Editing a minibinder against the chloroplast ATP synthase delta subunit

The binder covers a mostly helical surface on the delta subunit of chloroplast ATP synthase from Cyanidioschyzon merolae. Nonpolar side chains, including leucine, methionine and phenylalanine, form the middle of this patch, with charged and polar residues around them. The binder is a 68-residue miniprotein that lays two helices across it.

Target sequence: MKQKIVEPYAQALFRLKDDIDLTPLWEMARDSKFMQLLMNPSIPKEKKWQLFQPFDKLVQSWLEVIWKKKRMNLLAEICASYLELRKKKEGIVTVFVTSATPLTDTQTQQLEVQLTRMCQAKHLQCEYQVDAQLLAGLKIQMNGQLIDTSWQTQLKQLMKSLW

Starting binder: SELRELFEDFIRFLKGFLRVLRRALAANDADEGQDEERKRRRRARLKRRIAIVEKNLRVAKRLAREVA

Structure prediction before any mutation:
């Protein structure tokens, strides 16, 4: 139900301009204090809109539409939906790496080169964690998907060379 | 007033967000393990975000004074 309401607003902005950095707006919209200000009837709309002044005019016009349709309570979700459309267009692949001990900068660099090649990723995002109870040296997950067996051999060789 | 307290709470949030962005910028600039083009792109993105948050902070402070 929410997705049916949220996605059209994100798609509308994305069709007009697909390279907007909405992260600052998204962070503001996630903050409960900002949302309390935005929804407070004691504050005139004109003052509320000053908080949006740093964003470009296309974004401000888009926010006007959301305001008129009374959907500002969904602003964080709308921004998140836009950010997901950008990630899909940019070909970003997110990889979670868990290791038994912290990786060195050299190990991290070598790992990221190999992962970029294996994923054919335009942009690779790696998140690193340490779990001392890990039985294998590395655990690698790509957007929650398991890595196929051809990767396991390459990663085992990389792990041996890094230790 | 309650409204002033709400603006002051939002101002505290903006200061925290700005601190996070400035730490990220410093970490990017100190990172010797990244190629220069990747560092340059991240630097530009962080500077743009910092500029936005700095403007928001100035506006929020002004509005907090006006509701006194």
């Amino acid at each position: 139900m929410k997705q049916k309401i949220v996605e059209p607003y994100a798609q509308a902005l994305f069709r007009l301009k697909d390279d907007i950095d909405l992260t600052p707006l998204w962070e503001m919209a996630r903050d409960s204090k900002f949302m309390q200000l935005l929804m407070n009837p004691s504050i005139p709309k004109e003052k509320k809109w000053q908080l949006f002044q740093p964003f470009d005019k296309l974004v401000q016009s888009w926010l006007e539409v959301i305001w008129k349709k009374k959907r500002m309570n969904l602003l964080a979700e709308i921004c998140a939906s836009y950010l997901e459309l950008r990630k899909k267009k940019e070909g970003i692949v997110t990889v979670f790496v868990t290791s038994a001990t912290p990786l060195t900068d050299t190990q991290t660099q070598q790992l990221e080169v190999q992962l970029t090649r294996m994923c054919q990723a335009k942009h690779l995002q790696c998140e690193y964690q340490v779990d001392a109870q890990l039985l294998a040296g590395l655990k690698i997950q790509m957007n929650g998907q398991l890595i196929d067996t051809s990767w396991q051999t390459q990663l085992k060789q990389l792990m041996k060379s890094l230790w | 007033s309650e409204l002033r307290e709400l603006f002051e709470d939002f101002i505290r949030f903006l200061k925290g967000f700005l601190r996070v962005l400035r730490r990220a910028l410093a970490a990017n600039d100190a990172d010797e393990g990244q190629d220069e083009e990747r560092k340059r792109r991240r630097r530009a993105r962080l500077k743009r975000r910092i500029a936005i948050v700095e403007k928001n902070l100035r506006v929020a402070k002004r509005l907090a004074r006006e509701v006194a």

On the binder's first helix, Leu3, Leu6, Phe7 and Phe10 cover the target's Met28, Phe34, Leu37 and Ile43, while Phe13 and Phe17 lie near the target's Glu27. The second helix runs from the target's Asp21, past Pro54 and Leu51, to Lys47.

All structures here, and all verdicts on whether binding rises, falls or holds steady, come from computation rather than measurement. Each step edits the best design so far, called the reference, and is compared with it. Edited residues always belong to the binder.

Step 1. Lys55→Glu reverses a charge on the second helix, where the lysine rests against the target's Pro54. The edit is predicted to be helpful, and the variant becomes the reference. Glu55 touches the same proline and gains no partner, so the contacts do not explain the gain. One possibility is that an acidic residue eases repulsion within a helix rich in lysine and arginine.

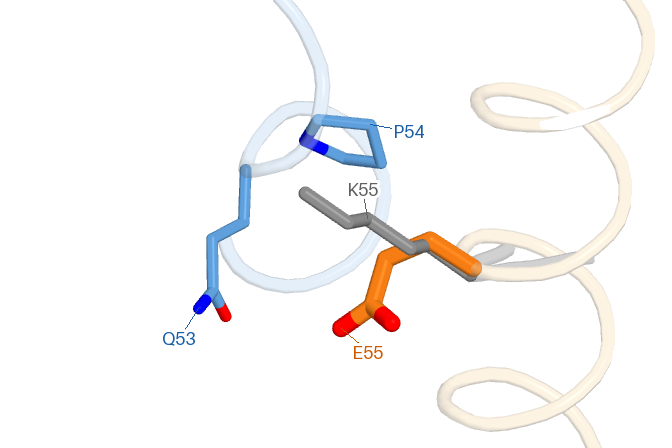
Lys55→Glu beside the target's Gln53 and Pro54, with the old side chain in gray, the new one in orange and target residues in blue. Here and below, any dashes link polar atoms that lie close in one sampled model; only those that persist from model to model count as bonds in the text.

Step 2. Phe7→Tyr adds a hydroxyl to a ring that lies against the target's Leu37 and Ile43. The variant is expected to be a much weaker binder and is dropped. It cannot be placed reliably on the target, so its contacts are unknown. A hydroxyl pressed against two aliphatic side chains would probably give up water without finding a hydrogen bond in return.

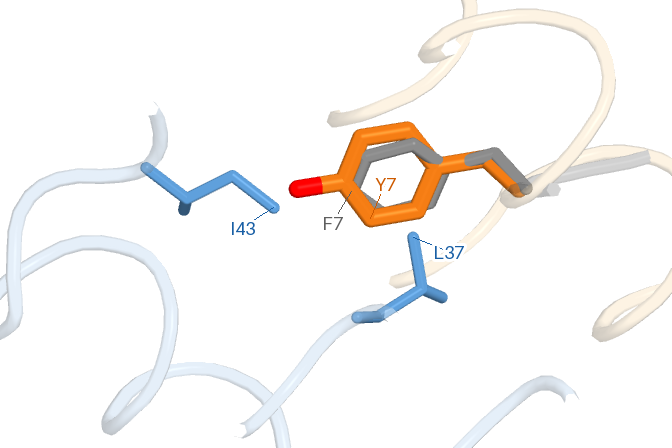
Phe7→Tyr overlaid on the reference pose, with the target's Leu37 and Ile43.

Step 3. Leu6→Thr alters a residue in contact with the target's Lys33, Gln36 and Leu37. This is predicted to be very harmful, and leucine stays. The model finds no dependable binding arrangement. Threonine is shorter, more polar and less suited to a helix, so it may both leave a gap and unsettle the backbone.

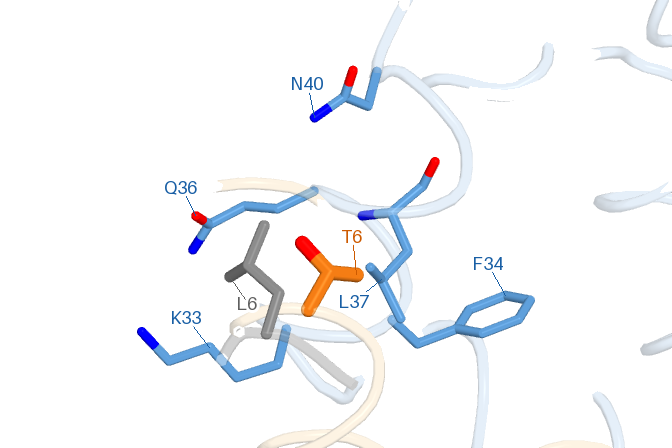
Leu6→Thr overlaid on the reference pose, among the target's Lys33, Phe34, Gln36, Leu37 and Asn40.

Step 4. Phe13→Met puts a flexible chain in place of a ring that lies along the target's Glu27 and Asp31. The edit is expected to hurt badly and is not kept. The position of the binder becomes uncertain. The broad, rigid ring may help to seat the first helix in this particular design, though without a trustworthy structure that remains a guess.

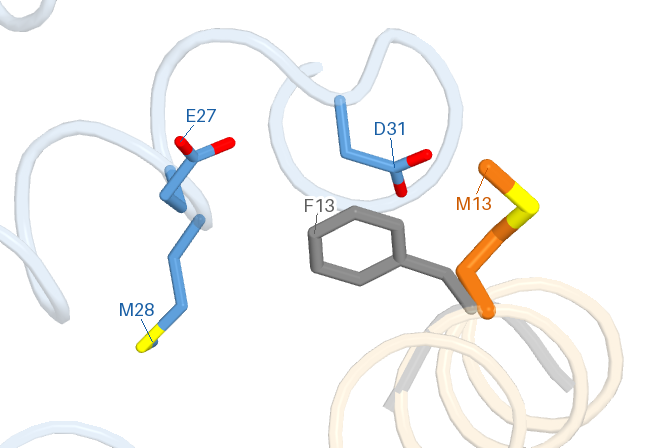
Phe13→Met overlaid on the reference pose, near the target's Glu27, Met28 and Asp31.

Step 5. Phe13→Tyr + Val59→Asn + Ala60→Asn + Leu63→His makes four positions more polar. In the reference, Phe13 meets the target's Glu27 and Asp31, Val59 meets Gln50 and Leu51, Ala60 grazes Leu51, and Leu63 touches Lys47 and Leu51. Together the edits are predicted to be very harmful, and all are discarded. No convincing complex emerges. Three of them surround the target's Leu51 with polar groups, a plausible cause, but no single edit can be blamed.

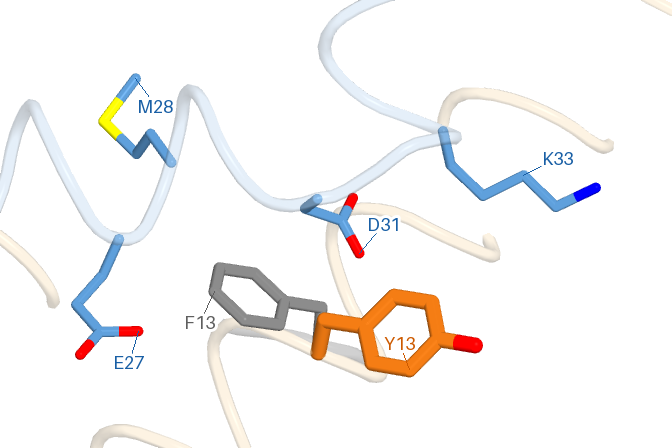
Phe13→Tyr, one of four edits, overlaid on the reference pose near the target's Glu27, Met28, Asp31 and Lys33.

Step 6. Val59→Ile adds one carbon to a side chain facing the target's Gln50 and Leu51. The result is expected to be a much stronger binder and takes over as the reference. Ile59 keeps both contacts and also reaches the target's Pro54. Elsewhere, the binder's Phe13 now touches the target's Met28, and the binder's Asn56 forms a hydrogen bond to the backbone of Leu51. The extra carbon seems to fill spare room and let both helices settle more closely.

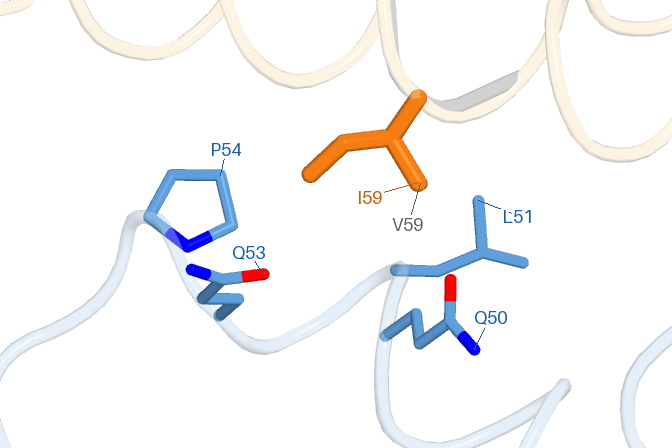
Val59→Ile with the target's Gln50, Leu51, Gln53 and Pro54.

Step 7. Phe7→Tyr is now made in the design carrying Ile59, again at the ring that covers the target's Leu37 and Ile43. It is expected to hurt severely, and phenylalanine is retained. As before, the binder has no well-defined placement. The same result in two backgrounds suggests a local problem, most likely a hydroxyl that this nonpolar spot cannot accommodate.

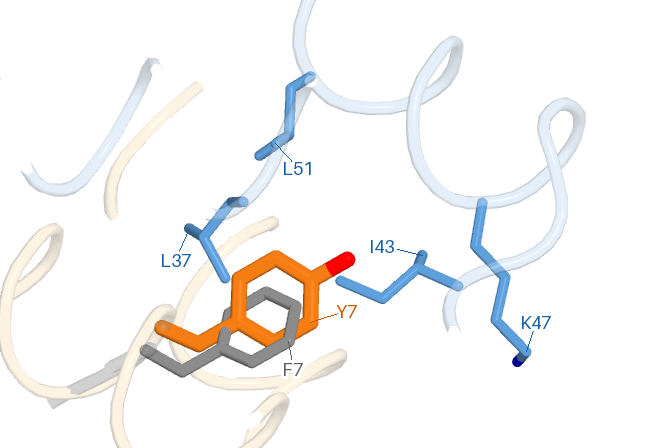
Phe7→Tyr overlaid on the reference pose, with the target's Leu37, Ile43, Lys47 and Leu51.

Step 8. Val20→Arg places a long, positive side chain where valine makes no lasting contact with the target. The edit is expected to help and is carried forward. Arg20 forms a salt bridge with the target's Glu27. Reaching this acidic residue at the rim may account for the gain, although replacing an outlying valine with a residue that favors helices could also contribute.

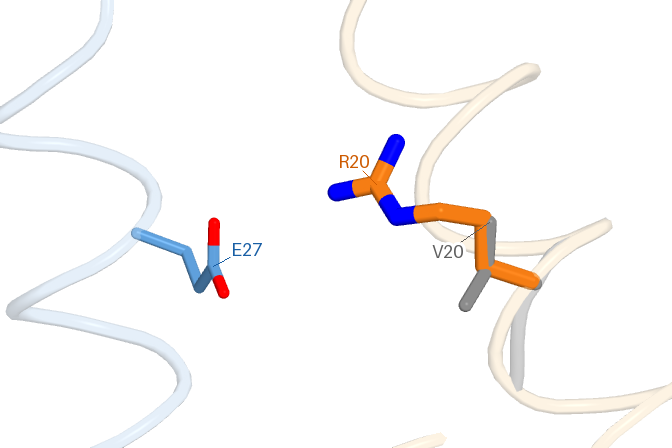
Val20→Arg and the target's Glu27.

Step 9. Phe17→Tyr adds a hydroxyl to the ring resting on the target's Pro24 and Glu27. This is predicted to be harmless but no improvement, so the reference stands. Tyr17 keeps both contacts. Unlike position 7, this site borders a charged residue, and the hydroxyl can probably stay in water.

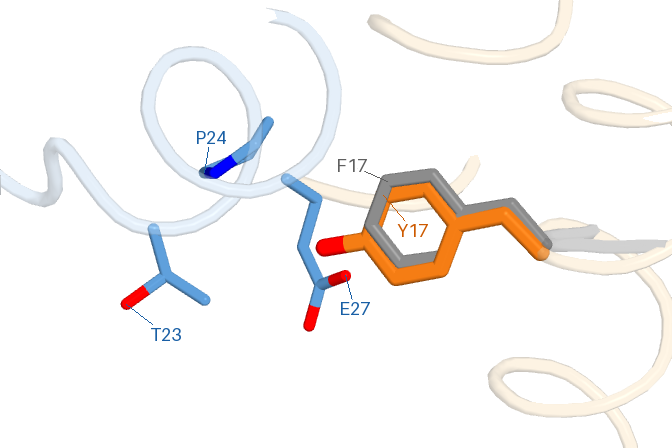
Phe17→Tyr beside the target's Thr23, Pro24 and Glu27.

Step 10. Arg43→His changes a second-helix residue with no regular partner on the target. Predicted binding is essentially unchanged, and the edit is not adopted. Histidine makes no consistent contact either, as might be expected of a position away from the interface.

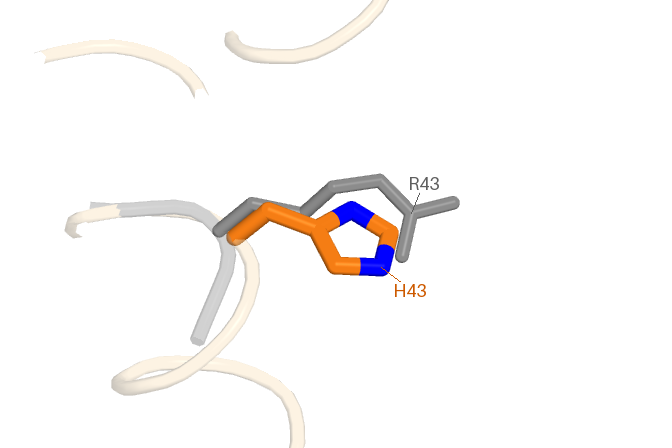
Arg43→His, with no target residue near enough to be drawn.

Step 11. Asp9→Glu + Ile11→Met + Phe17→Tyr + Asn56→Ala spans both helices. Asp9 has a salt bridge to the target's Lys33, Ile11 has no stable target contact, and Phe17 lies on Pro24 and Glu27. Asn56 touches the target's Met28 and bonds to the backbone of Leu51. The combination is predicted to be helpful, and all four edits enter the reference. Glu9 keeps the salt bridge, Met11 stays off the interface, and Tyr17 keeps its neighbors. Ala56 loses the hydrogen bond and only brushes Leu51 and Pro54. These contacts offer no clear explanation. Glutamate, methionine and alanine all favor helices more than the residues they replace, so steadier helices are one possibility. Tyr17 made no difference alone, and the other three are not tested separately.

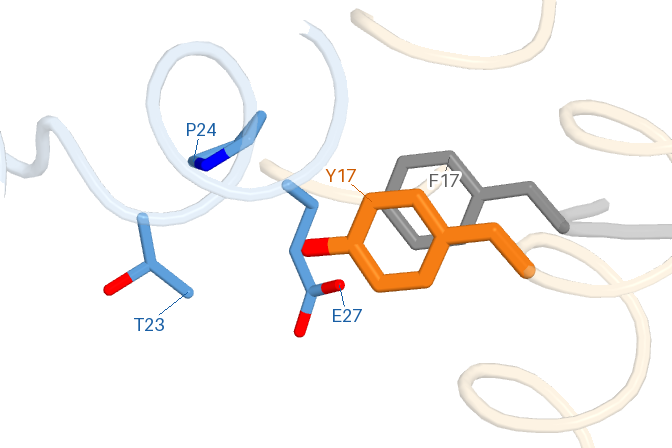
Phe17→Tyr, one of four edits, beside the target's Thr23, Pro24 and Glu27.

Step 12. Arg49→Gln removes a charge from a residue that forms a salt bridge with the target's Asp21, hydrogen-bonds to Thr23, and leans on Thr23 and Pro24. The edit is predicted to be harmless, with no gain, and arginine stays. Gln49 gives up Thr23 but hydrogen-bonds to Asp21 and still touches Pro24. A neutral polar partner apparently serves this edge about as well as a charged one.

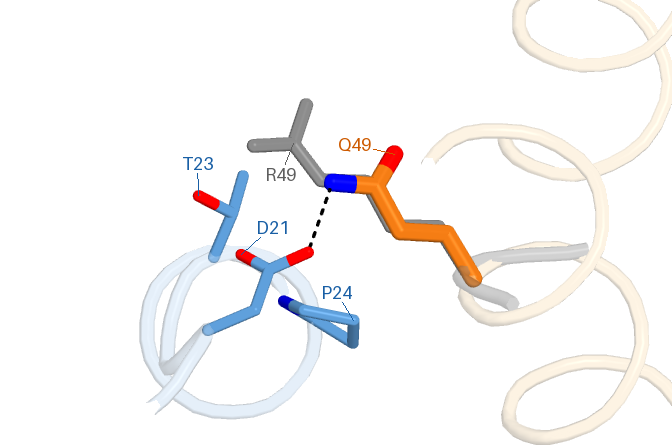
Arg49→Gln with the target's Asp21, Thr23 and Pro24.

Step 13. Leu3→Met lengthens a side chain that touches the target's Ile43. The variant is expected to bind about as well as the reference and is set aside. Met3 holds on to Ile43 and adds the target's Ser42. A contact with a small polar residue at the margin probably buries too little to matter.

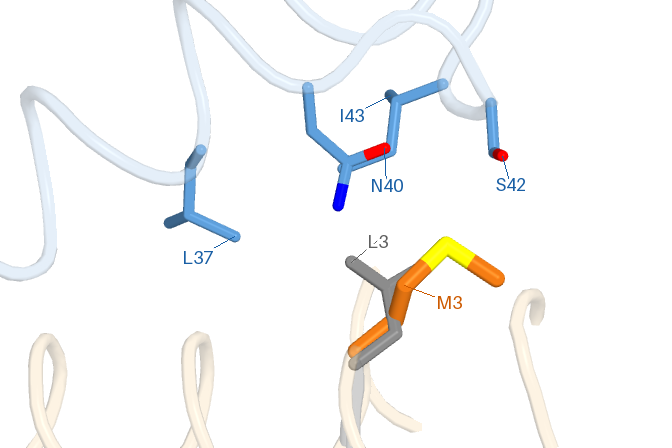
Leu3→Met near the target's Leu37, Asn40, Ser42 and Ile43.

Step 14. Leu14→Phe enlarges a residue that only skims the target's Met28. It is expected neither to help nor to hurt, and the reference keeps leucine. Phe14 lies against the target's Glu27 and Met28, but its neighbors on the binder shift. Phe10 trades the target's Leu37 for Asp31, Phe13 trades Met28 for Arg30, and Arg20 comes close to the similarly charged Arg30. The new packing seems to be offset by these changes.

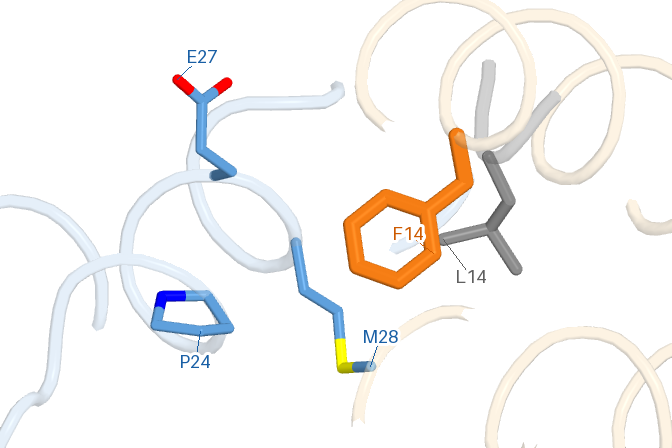
Leu14→Phe with the target's Pro24, Glu27 and Met28.

Step 15. Arg20→Ala shortens the side chain that forms a salt bridge with the target's Glu27. The change is predicted to be harmless, though it offers no advantage and is not kept. Ala20 no longer engages the target, so the bridge looks dispensable in this design. Since alanine and arginine both suit helices, the gain in step 8 may have owed something to the removal of valine.

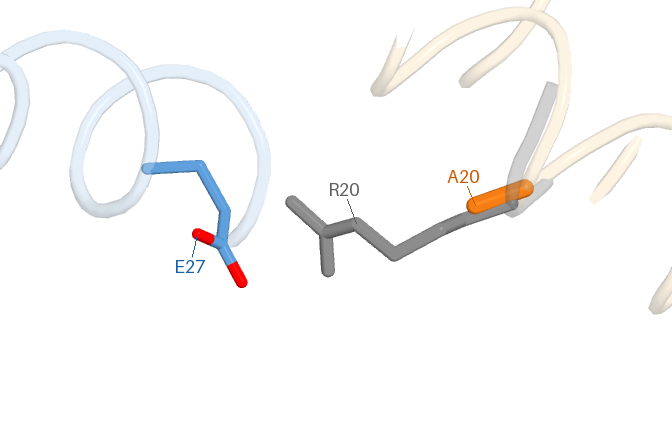
Arg20→Ala and the target's Glu27.

Step 16. Glu5→Gln + Phe13→Met + Arg49→Gln + Lys61→Gln changes two residues off the interface and two within it. Phe13 covers the target's Glu27, Met28 and Asp31, and Arg49 engages Asp21, Thr23 and Pro24. The set is expected to leave binding about level, and the reference is unchanged. Gln5 and Gln61 remain clear of the target, Gln49 behaves as in step 12, and Met13 retains only Asp31. Methionine was very harmful in the prediction of step 4, so its cost appears to depend on context. The improved interface may now absorb the loss of the ring, or the accompanying edits may compensate.

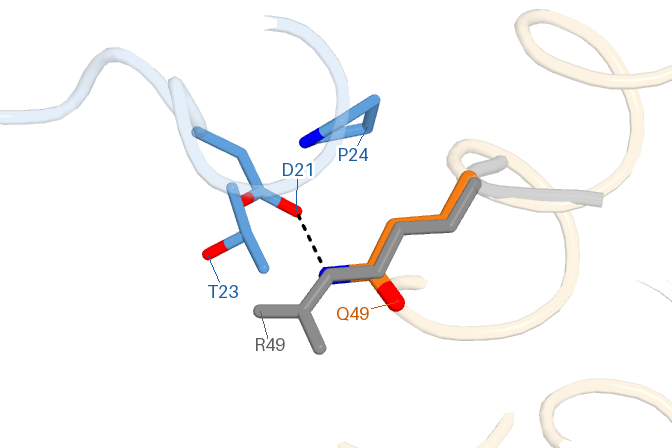
Arg49→Gln, one of four edits, with the target's Asp21, Thr23 and Pro24.

The best design overall is the one from step 11, carrying Asp9→Glu + Ile11→Met + Phe17→Tyr + Val20→Arg + Lys55→Glu + Asn56→Ala + Val59→Ile. It is expected to be a much stronger binder than the starting design, and its interface is modelled with confidence.

Final binder: SELRELFEEFMRFLKGYLRRLRRALAANDADEGQDEERKRRRRARLKRRIAIVEEALRIAKRLAREVA

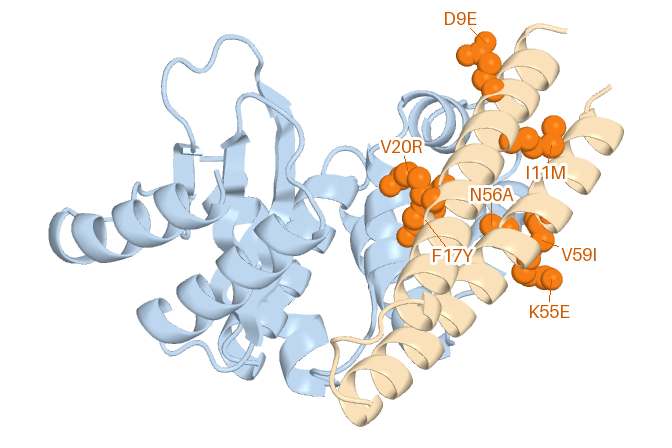
The final complex, with the target in pale blue, the binder in pale orange and the side chains that differ from the start as orange spheres.

For this target, the predictions favor a closely fitted nonpolar center. On the binder's first helix, that means leucine at 6 and phenylalanine at 7 against the target's Leu37 and its neighbors. The binder's Phe10, never edited, covers the target's Met28, Phe34 and Leu37. Phenylalanine is the safer choice at 13, where methionine is tolerated only in a later, multiply edited design. On the second helix, isoleucine at 59 gives the largest predicted gain, spanning the target's Gln50, Leu51 and Pro54 alongside the binder's Ile52 and Leu63.

The rim is more permissive. The models accept leucine or methionine at binder position 3, phenylalanine or tyrosine at 17, arginine or alanine at 20, and arginine or glutamine at 49, and they prefer glutamate to lysine at 55. Acidic residues at 9 and 66 pair with the target's Lys33 and Lys47, though their worth is not tested. The predictions argue against a hydroxyl at 7, a short polar residue at 6 and, less certainly, a cluster of polar side chains around the target's Leu51.